A minibinder against carbon monoxide dehydrogenase

The starting design was an 80-residue minibinder that set a helix and a strand against carbon monoxide dehydrogenase from Candidatus Marsarchaeota group 1. All structures and binding effects described here were computed, and none was measured.

Target sequence: MEITGSYTVSQDISTVISLSSDMTKIAPCLKGVTQVEKLTPENLIGRIKVSVGIVKGTFDLNATVKKLSEDSIELMLILKGTLGTAEGIIVVKASNLQGKTQLTWKGDVELKGLAANIGKSLVEQVSNSLVEEIYKCLFR

Starting design: GPSSPHRYRYRIRLPADREARLAFLARLLRLSNTKDPEILKAIKGFTVEFDEDTDEIEVEHDEPSEGFERFIRLLRRLLQ

This is the structural model for those sequences.
Amino acid sequence: MEITGSYTVSQDISTVISLSSDMTKIAPCLKGVTQVEKLTPENLIGRIKVSVGIVKGTFDLNATVKKLSEDSIELMLILKGTLGTAEGIIVVKASNLQGKTQLTWKGDVELKGLAANIGKSLVEQVSNSLVEEIYKCLFR
Amino acid sequence: GPSSPHRYRYRIRLPADREARLAFLARLLRLSNTKDPEILKAIKGFTVEFDEDTDEIEVEHDEPSEGFERFIRLLRRLLQ
């Protein structure tokens, strides 16, 4: 399923891309991470608590980030747990908007197992909250 | 709404049988997706946390006694 969102920060595009293409900067800003097993600039392996509607669950997390261009990054997340598997690929693009940096993203989320019963609106809400919280935390 | 530093908690052990446990979790996720306004009203303010290490769920809420009892009865029906 496809998700979209946007967020605006005051930092310039190069600063935004540099910080948000480094997993060592992103990982402390991923809300709900409870354990970190491995952390490199490209990859995070650990555990995360995620709320979907009224349900909160803990998942094994494998997250990967890479710079796609001077104005875009790709974030890939794989969550595995008893509720099933969620795989998301999110591309974030940065552009100048009235002297600020506008971030827009498009993502594709695939759900397997019990998680396939989650509706699009809840998946979009959770996904957008995750991306927004990263940038809010990075650029407070 | 009322604000409280105290949240009420209640733990429910899931069935040992794997298929029964998965069926309950599927029903619980389906409940979270409901568009029924009466169900949405009944579940408002509740959080159900699944603990994979103990095969339990923990129900947290701000709602005192009567709303909680109705929500627990709803959850127990999902276990059947």
């Amino acid at each position: 399923m496809e998700i979209t969102g946007s967020y605006t920060v005051s930092q310039d595009i190069s600063t935004v891309i540099s910080l948000s293409s480094d997993m060592t900067k992103i990982a402390p800003c991923l809300k709900g991470v409870t354990q970190v097993e491995k952390l490199t600039p490209e990859n995070l392996i650990g555990r995360i608590k995620v709320s979907v509607g009224i349900v909160k669950g803990t998942f094994d997390l494998n997250a990967t980030v890479k710079k796609l261009s001077e104005d875009s990054i790709e974030l890939m997340l794989i969550l595995k747990g008893t509720l099933g598997t969620a795989e998301g690929i999110i591309v974030v693009k940065a552009s100048n908007l009235q002297g600020k940096t506008q971030l827009t993203w498009k993502g594709d989320v695939e759900l397997k197992g019990l998680a396939a019963n989650i509706g699009k609106s809840l998946v979009e809400q959770v996904s957008n909250s995750l991306v927004e919280e990263i940038y809010k935390c990075l650029f407070r | 709404g009322p604000s409280s530093p105290h949240r009420y908690r209640y733990r429910i052990r899931l069935p040992a049988d794997r298929e029964a446990r998965l069926a309950f979790l599927a029903r619980l996720l389906r409940l979270s997706n409901t568009k029924d306004p009466e169900i949405l009203k009944a579940i408002k303010g509740f959080t159900v946390e699944f603990d994979e290490d103990t095969d339990e769920i923990e129900v947290e809420h701000d709602e005192p006694s009567e709303g909680f009892e109705r929500f627990i009865r709803l959850l127990r029906r999902l276990l059947q």

The binder's second strand paired with the target's backbone at I54 and K56, with binder E49 forming a salt bridge to target K49. On the binder's first helix, L22, L25, L28 and L29 covered a hydrophobic patch made of the target's V55, L83, L114 and I118.

The first variant combined L28->F and F71->W, enlarging residues that rested on target V55 and I54, respectively. It scored below the starting design and was set aside. No reliable bound arrangement emerged, perhaps because the larger rings lacked room.

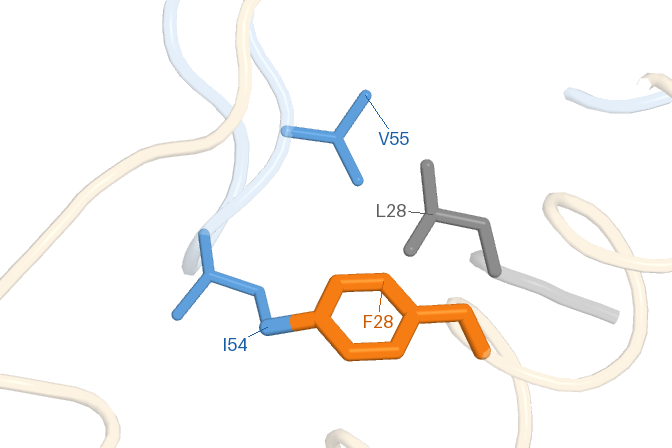
L28->F beside target I54 and V55, with the old side chain gray, the new one orange and target residues blue. The close-ups each come from a single predicted structure, whose polar contacts are dashed; the text counts only contacts that most of the models share.

Next came N33->Q and F50->V. Binder N33 had hydrogen-bonded to the backbone of target N117 and G119, while F50 paired with target K56 and leaned on T82. Predicted affinity increased, and this became the working design. Both new residues kept the hydrogen bonds, and Q33 also packed against target I118 and L122, though binder L25 lost target L83. Glutamine's extra methylene plausibly added nonpolar contact, but its share cannot be separated from the valine's.

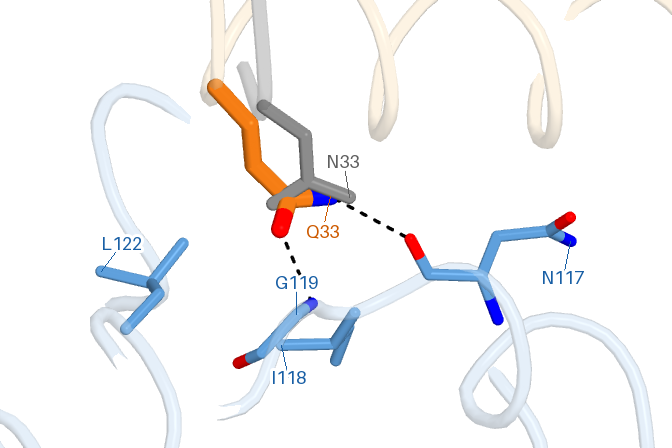
N33->Q with target N117, I118, G119 and L122.

T47->L and V48->L altered the pairing strand, where T47 lay against target K56 and V48 made backbone hydrogen bonds to target I54 and K56. The pair was expected to hurt and was dropped. Those bonds survived, and binder L47 and L28 gained contact with target I54. Leucine may have suited the strand less than the beta-branched residues it replaced.

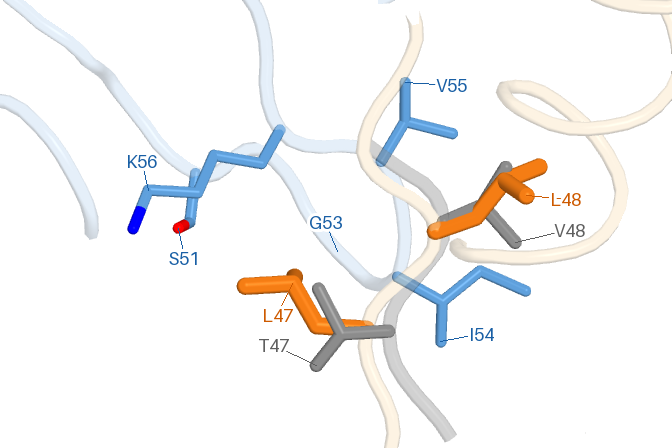
T47->L and V48->L with target S51 and G53 through K56.

S32->A removed a hydroxyl from a residue that bonded to the backbone of target V52 and I54, while L79->M changed one with no lasting target contact. The variant scored above the working design and replaced it. A32 only grazed target V52 through V55, and binder L29 traded target V55 for L83. Alanine's preference for helices may have outweighed the lost bonds, although M79 could also have contributed.

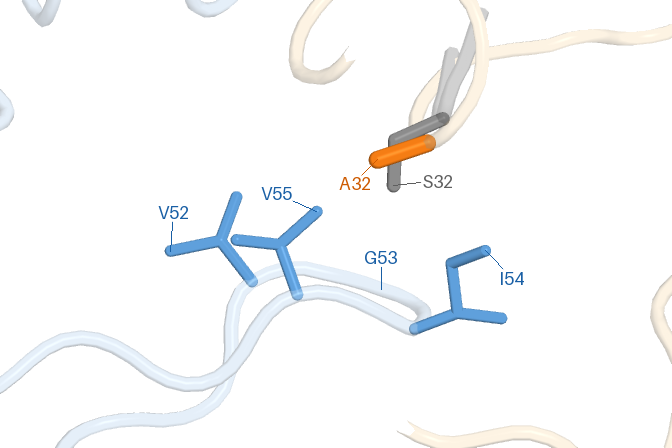
S32->A with target V52 through V55.

L28->I and V48->T changed the leucine on target V55 and the valine paired with target I54 and K56. Predicted affinity fell sharply, and neither was kept. The binder shifted: I28 touched target I54 and V55, but T48 lost the pairing, and binder L25 and L29 left target L114. A beta-branched residue in the helix or a polar one at 48 could have upset the fit.

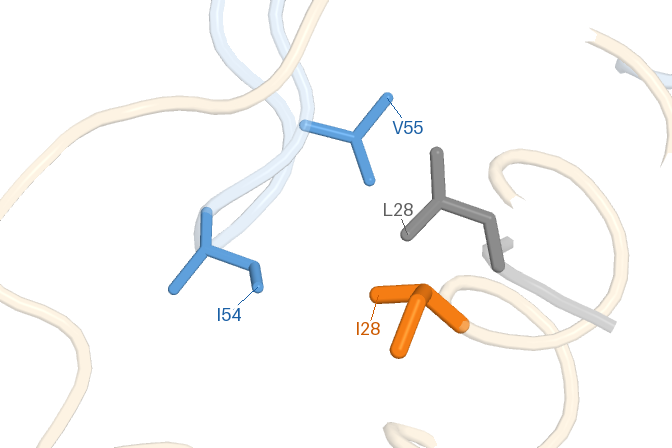
L28->I with target I54 and V55.

L25->Q, E49->T and V50->Y came together. L25 had covered target L83 and L114, E49 had bridged to target K49, and V50 had paired with target K56 and T58 while touching T82 and L83. By the model, this variant was far less likely to bind, and it was discarded. It could not be placed with confidence, possibly owing to lost hydrophobic contact, lost charge or tyrosine's bulk.

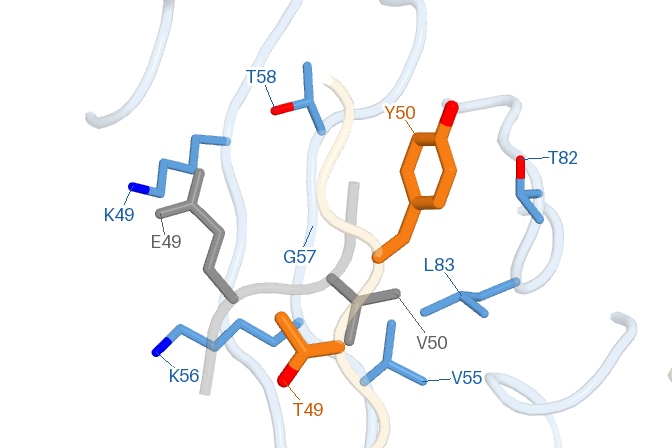
V50->Y and E49->T with target residues including K49, K56, T82 and L83.

Another variant carried G1->S, L22->D and D55->N. Of the old residues only L22 reached the target, brushing L114. The changes were expected to help, and all three entered the working design. D22 lay against target L114, binder L29 gained target V55 and N117, and binder E49 gained target K56. Binder V50 lost its bond to target T58, but binder E52 no longer sat near the like charge of target D60. A small resettling may explain the gain, with no single change identifiable as its cause.

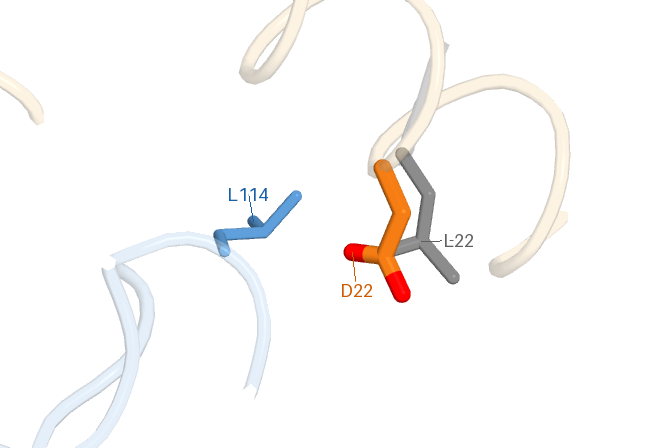
L22->D with target L114.

I43->L changed a residue resting on target I54, and T54->R a binder loop residue outside the interface. The variant scored below the working design, which stayed. L43 still met target I54, but binder L29 lost target N117, suggesting a subtle disturbance of the packing.

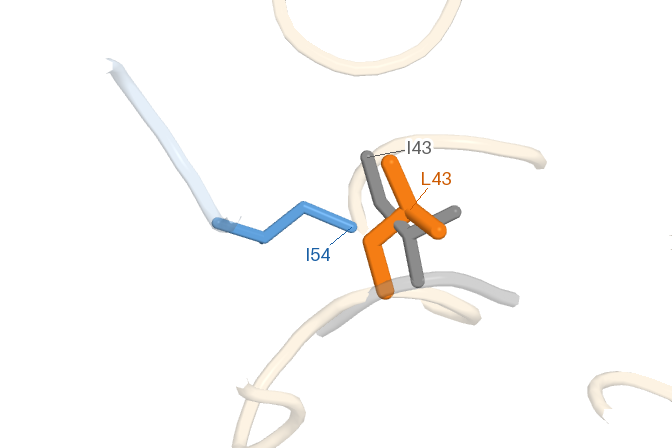
I43->L with target I54.

T47->S and V48->I returned to the strand, where T47 skimmed target I54 and K56 and V48 paired with them. Predicted affinity decreased, and the pair was left out. I48 kept the pairing and added packing against target I54, while binder L29 lost target V55. Extra bulk at 48 may have come at the helix's expense.

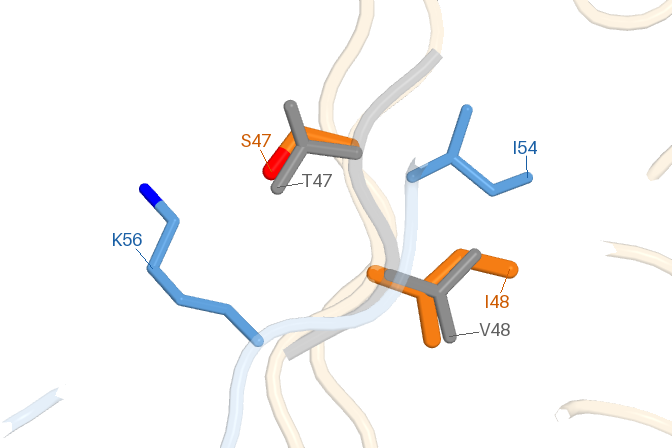
V48->I and T47->S with target I54 and K56.

R30->N and F46->A shortened residues in light contact with target N117 and I54, respectively. The variant was less likely to bind, by the model, and was not adopted. Both light contacts remained, binder E52 gained packing on target T82, and binder L29 lost target N117. The phenylalanine may have supported the binder's own fold.

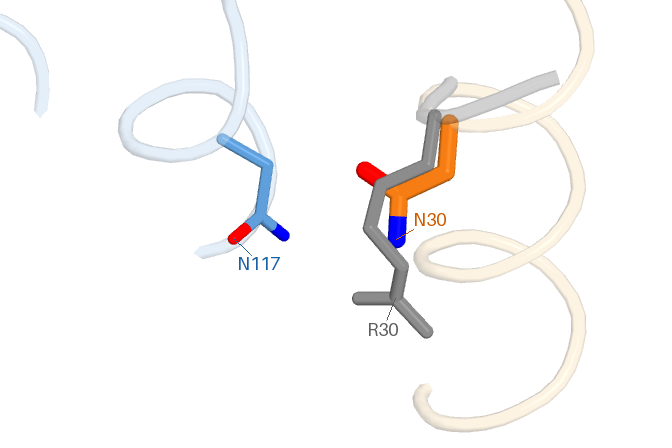
R30->N with target N117.

H6->Y and E56->S involved residues with no persistent hold on the target. Predicted affinity was essentially unchanged, and the working design stood. Neither new residue engaged the target, which probably explains the indifference.

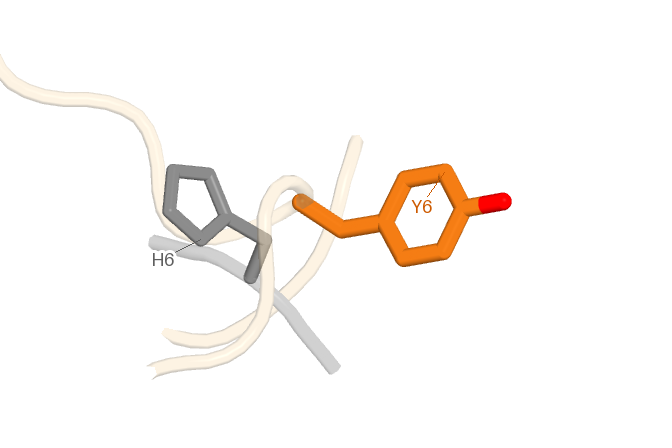
H6->Y, with no target residue near enough to draw.

L25->M replaced the leucine on target L83 and L114, and E49->K reversed the charge that paired with target K49. The variant scored far below the working design and was dropped. M25 retained only target L114, the salt bridge vanished, and binder V50 lost target L83. Facing lysine with lysine was a likely cost, as was uncovering L83.

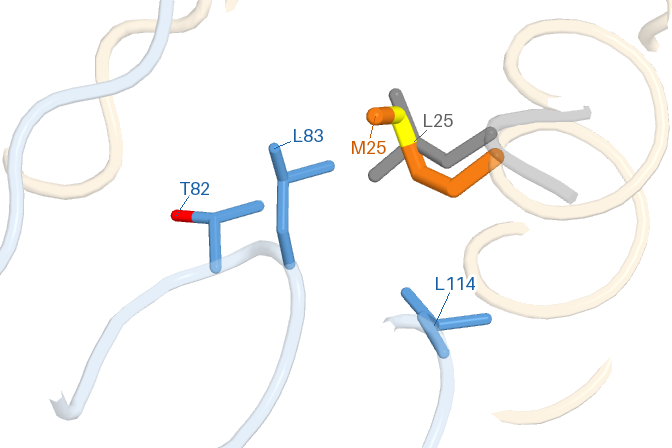
L25->M with target T82, L83 and L114.

A32->G and F71->L trimmed two residues that grazed target I54, with A32 also skimming target V52 and V55. They were expected to hurt greatly and were not kept. G32 brushed only target I54, L71 lost contact, and binder E52 lost a salt bridge to target R47. Glycine may have loosened the helix, or leucine underfilled the binder's core.

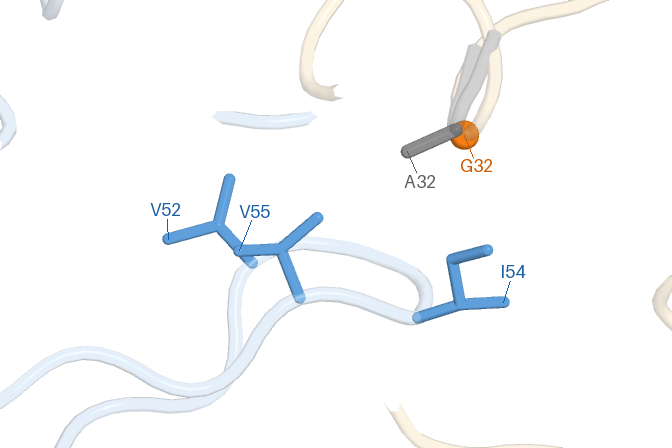
A32->G with target V52, I54 and V55.

D22->P and V48->E changed the helix residue on target L114 and the strand residue paired with target I54 and K56. Predicted affinity dropped steeply, so the working design remained. No dependable complex was modelled. A charge beside the hydrophobic patch was a plausible cause, although proline could also have disturbed the helix.

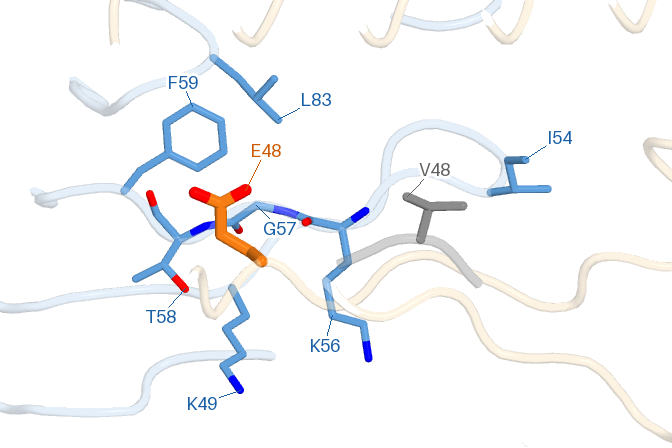
V48->E, laid onto the working design's pose, with target residues including I54, K56, F59 and L83.

R30->N and F46->A, at the residues lightly touching target N117 and I54, were then combined with R7->K, away from the interface. This variant scored far below the working design and was set aside. N30 no longer reached the target, A46 still grazed target I54, and binder L29 lost target V55 and N117. The contacts did not reveal why adding R7->K deepened the predicted loss.

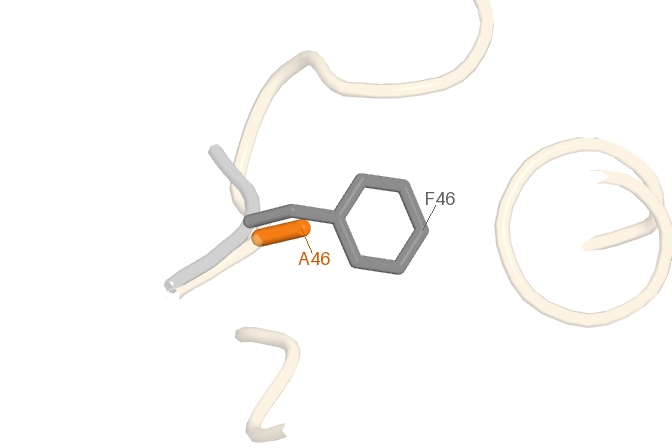
F46->A, with no target residue near enough to draw.

I43->L, at the contact with target I54, recurred alongside E66->D and E69->R, whose original residues had no stable target contact. By the model, the variant was much less likely to bind, and it was discarded. The contacts were unchanged and offered no explanation, though the added changes might have destabilized the binder's third helix.

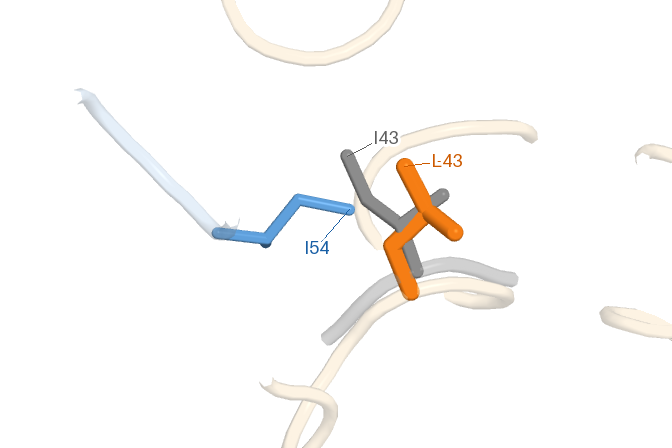
I43->L beside target I54.

The best design therefore carried G1->S, L22->D, S32->A, N33->Q, F50->V, D55->N and L79->M. It scored far above the start, and its interface was predicted with confidence.

Final design: SPSSPHRYRYRIRLPADREARDAFLARLLRLAQTKDPEILKAIKGFTVEVDEDTNEIEVEHDEPSEGFERFIRLLRRLMQ

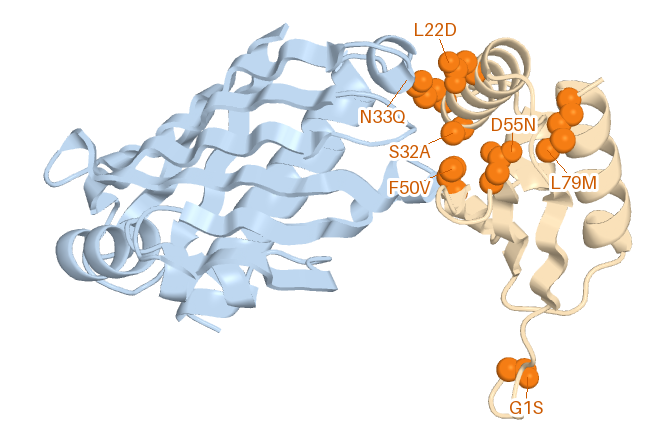
The final complex, with the target pale blue, the binder pale orange and side chains that differ from the start as orange spheres.

Against this target, the predictions favored a binder strand paired with target I54 and K56, with valines at binder positions 48 and 50. They favored glutamates at binder 49 and 52 to meet target K49 and R47, the latter glutamate also bonding to target T82. On the binder's helices, they favored leucines at 25, 28 and 29 over the hydrophobic patch, alanine at 32, glutamine at 33 to reach the backbone of target N117 and G119, and isoleucine at 43 against target I54. Aspartate was accommodated at binder 22.

Because changes came in groups, the warnings about single binder positions are inferences. The predictions disfavored larger or polar residues at 48, loss of the negative charge at 49, glycine at 32, and replacement of L25, L28, F46 or F71. Added contacts alone did not ensure higher predicted affinity.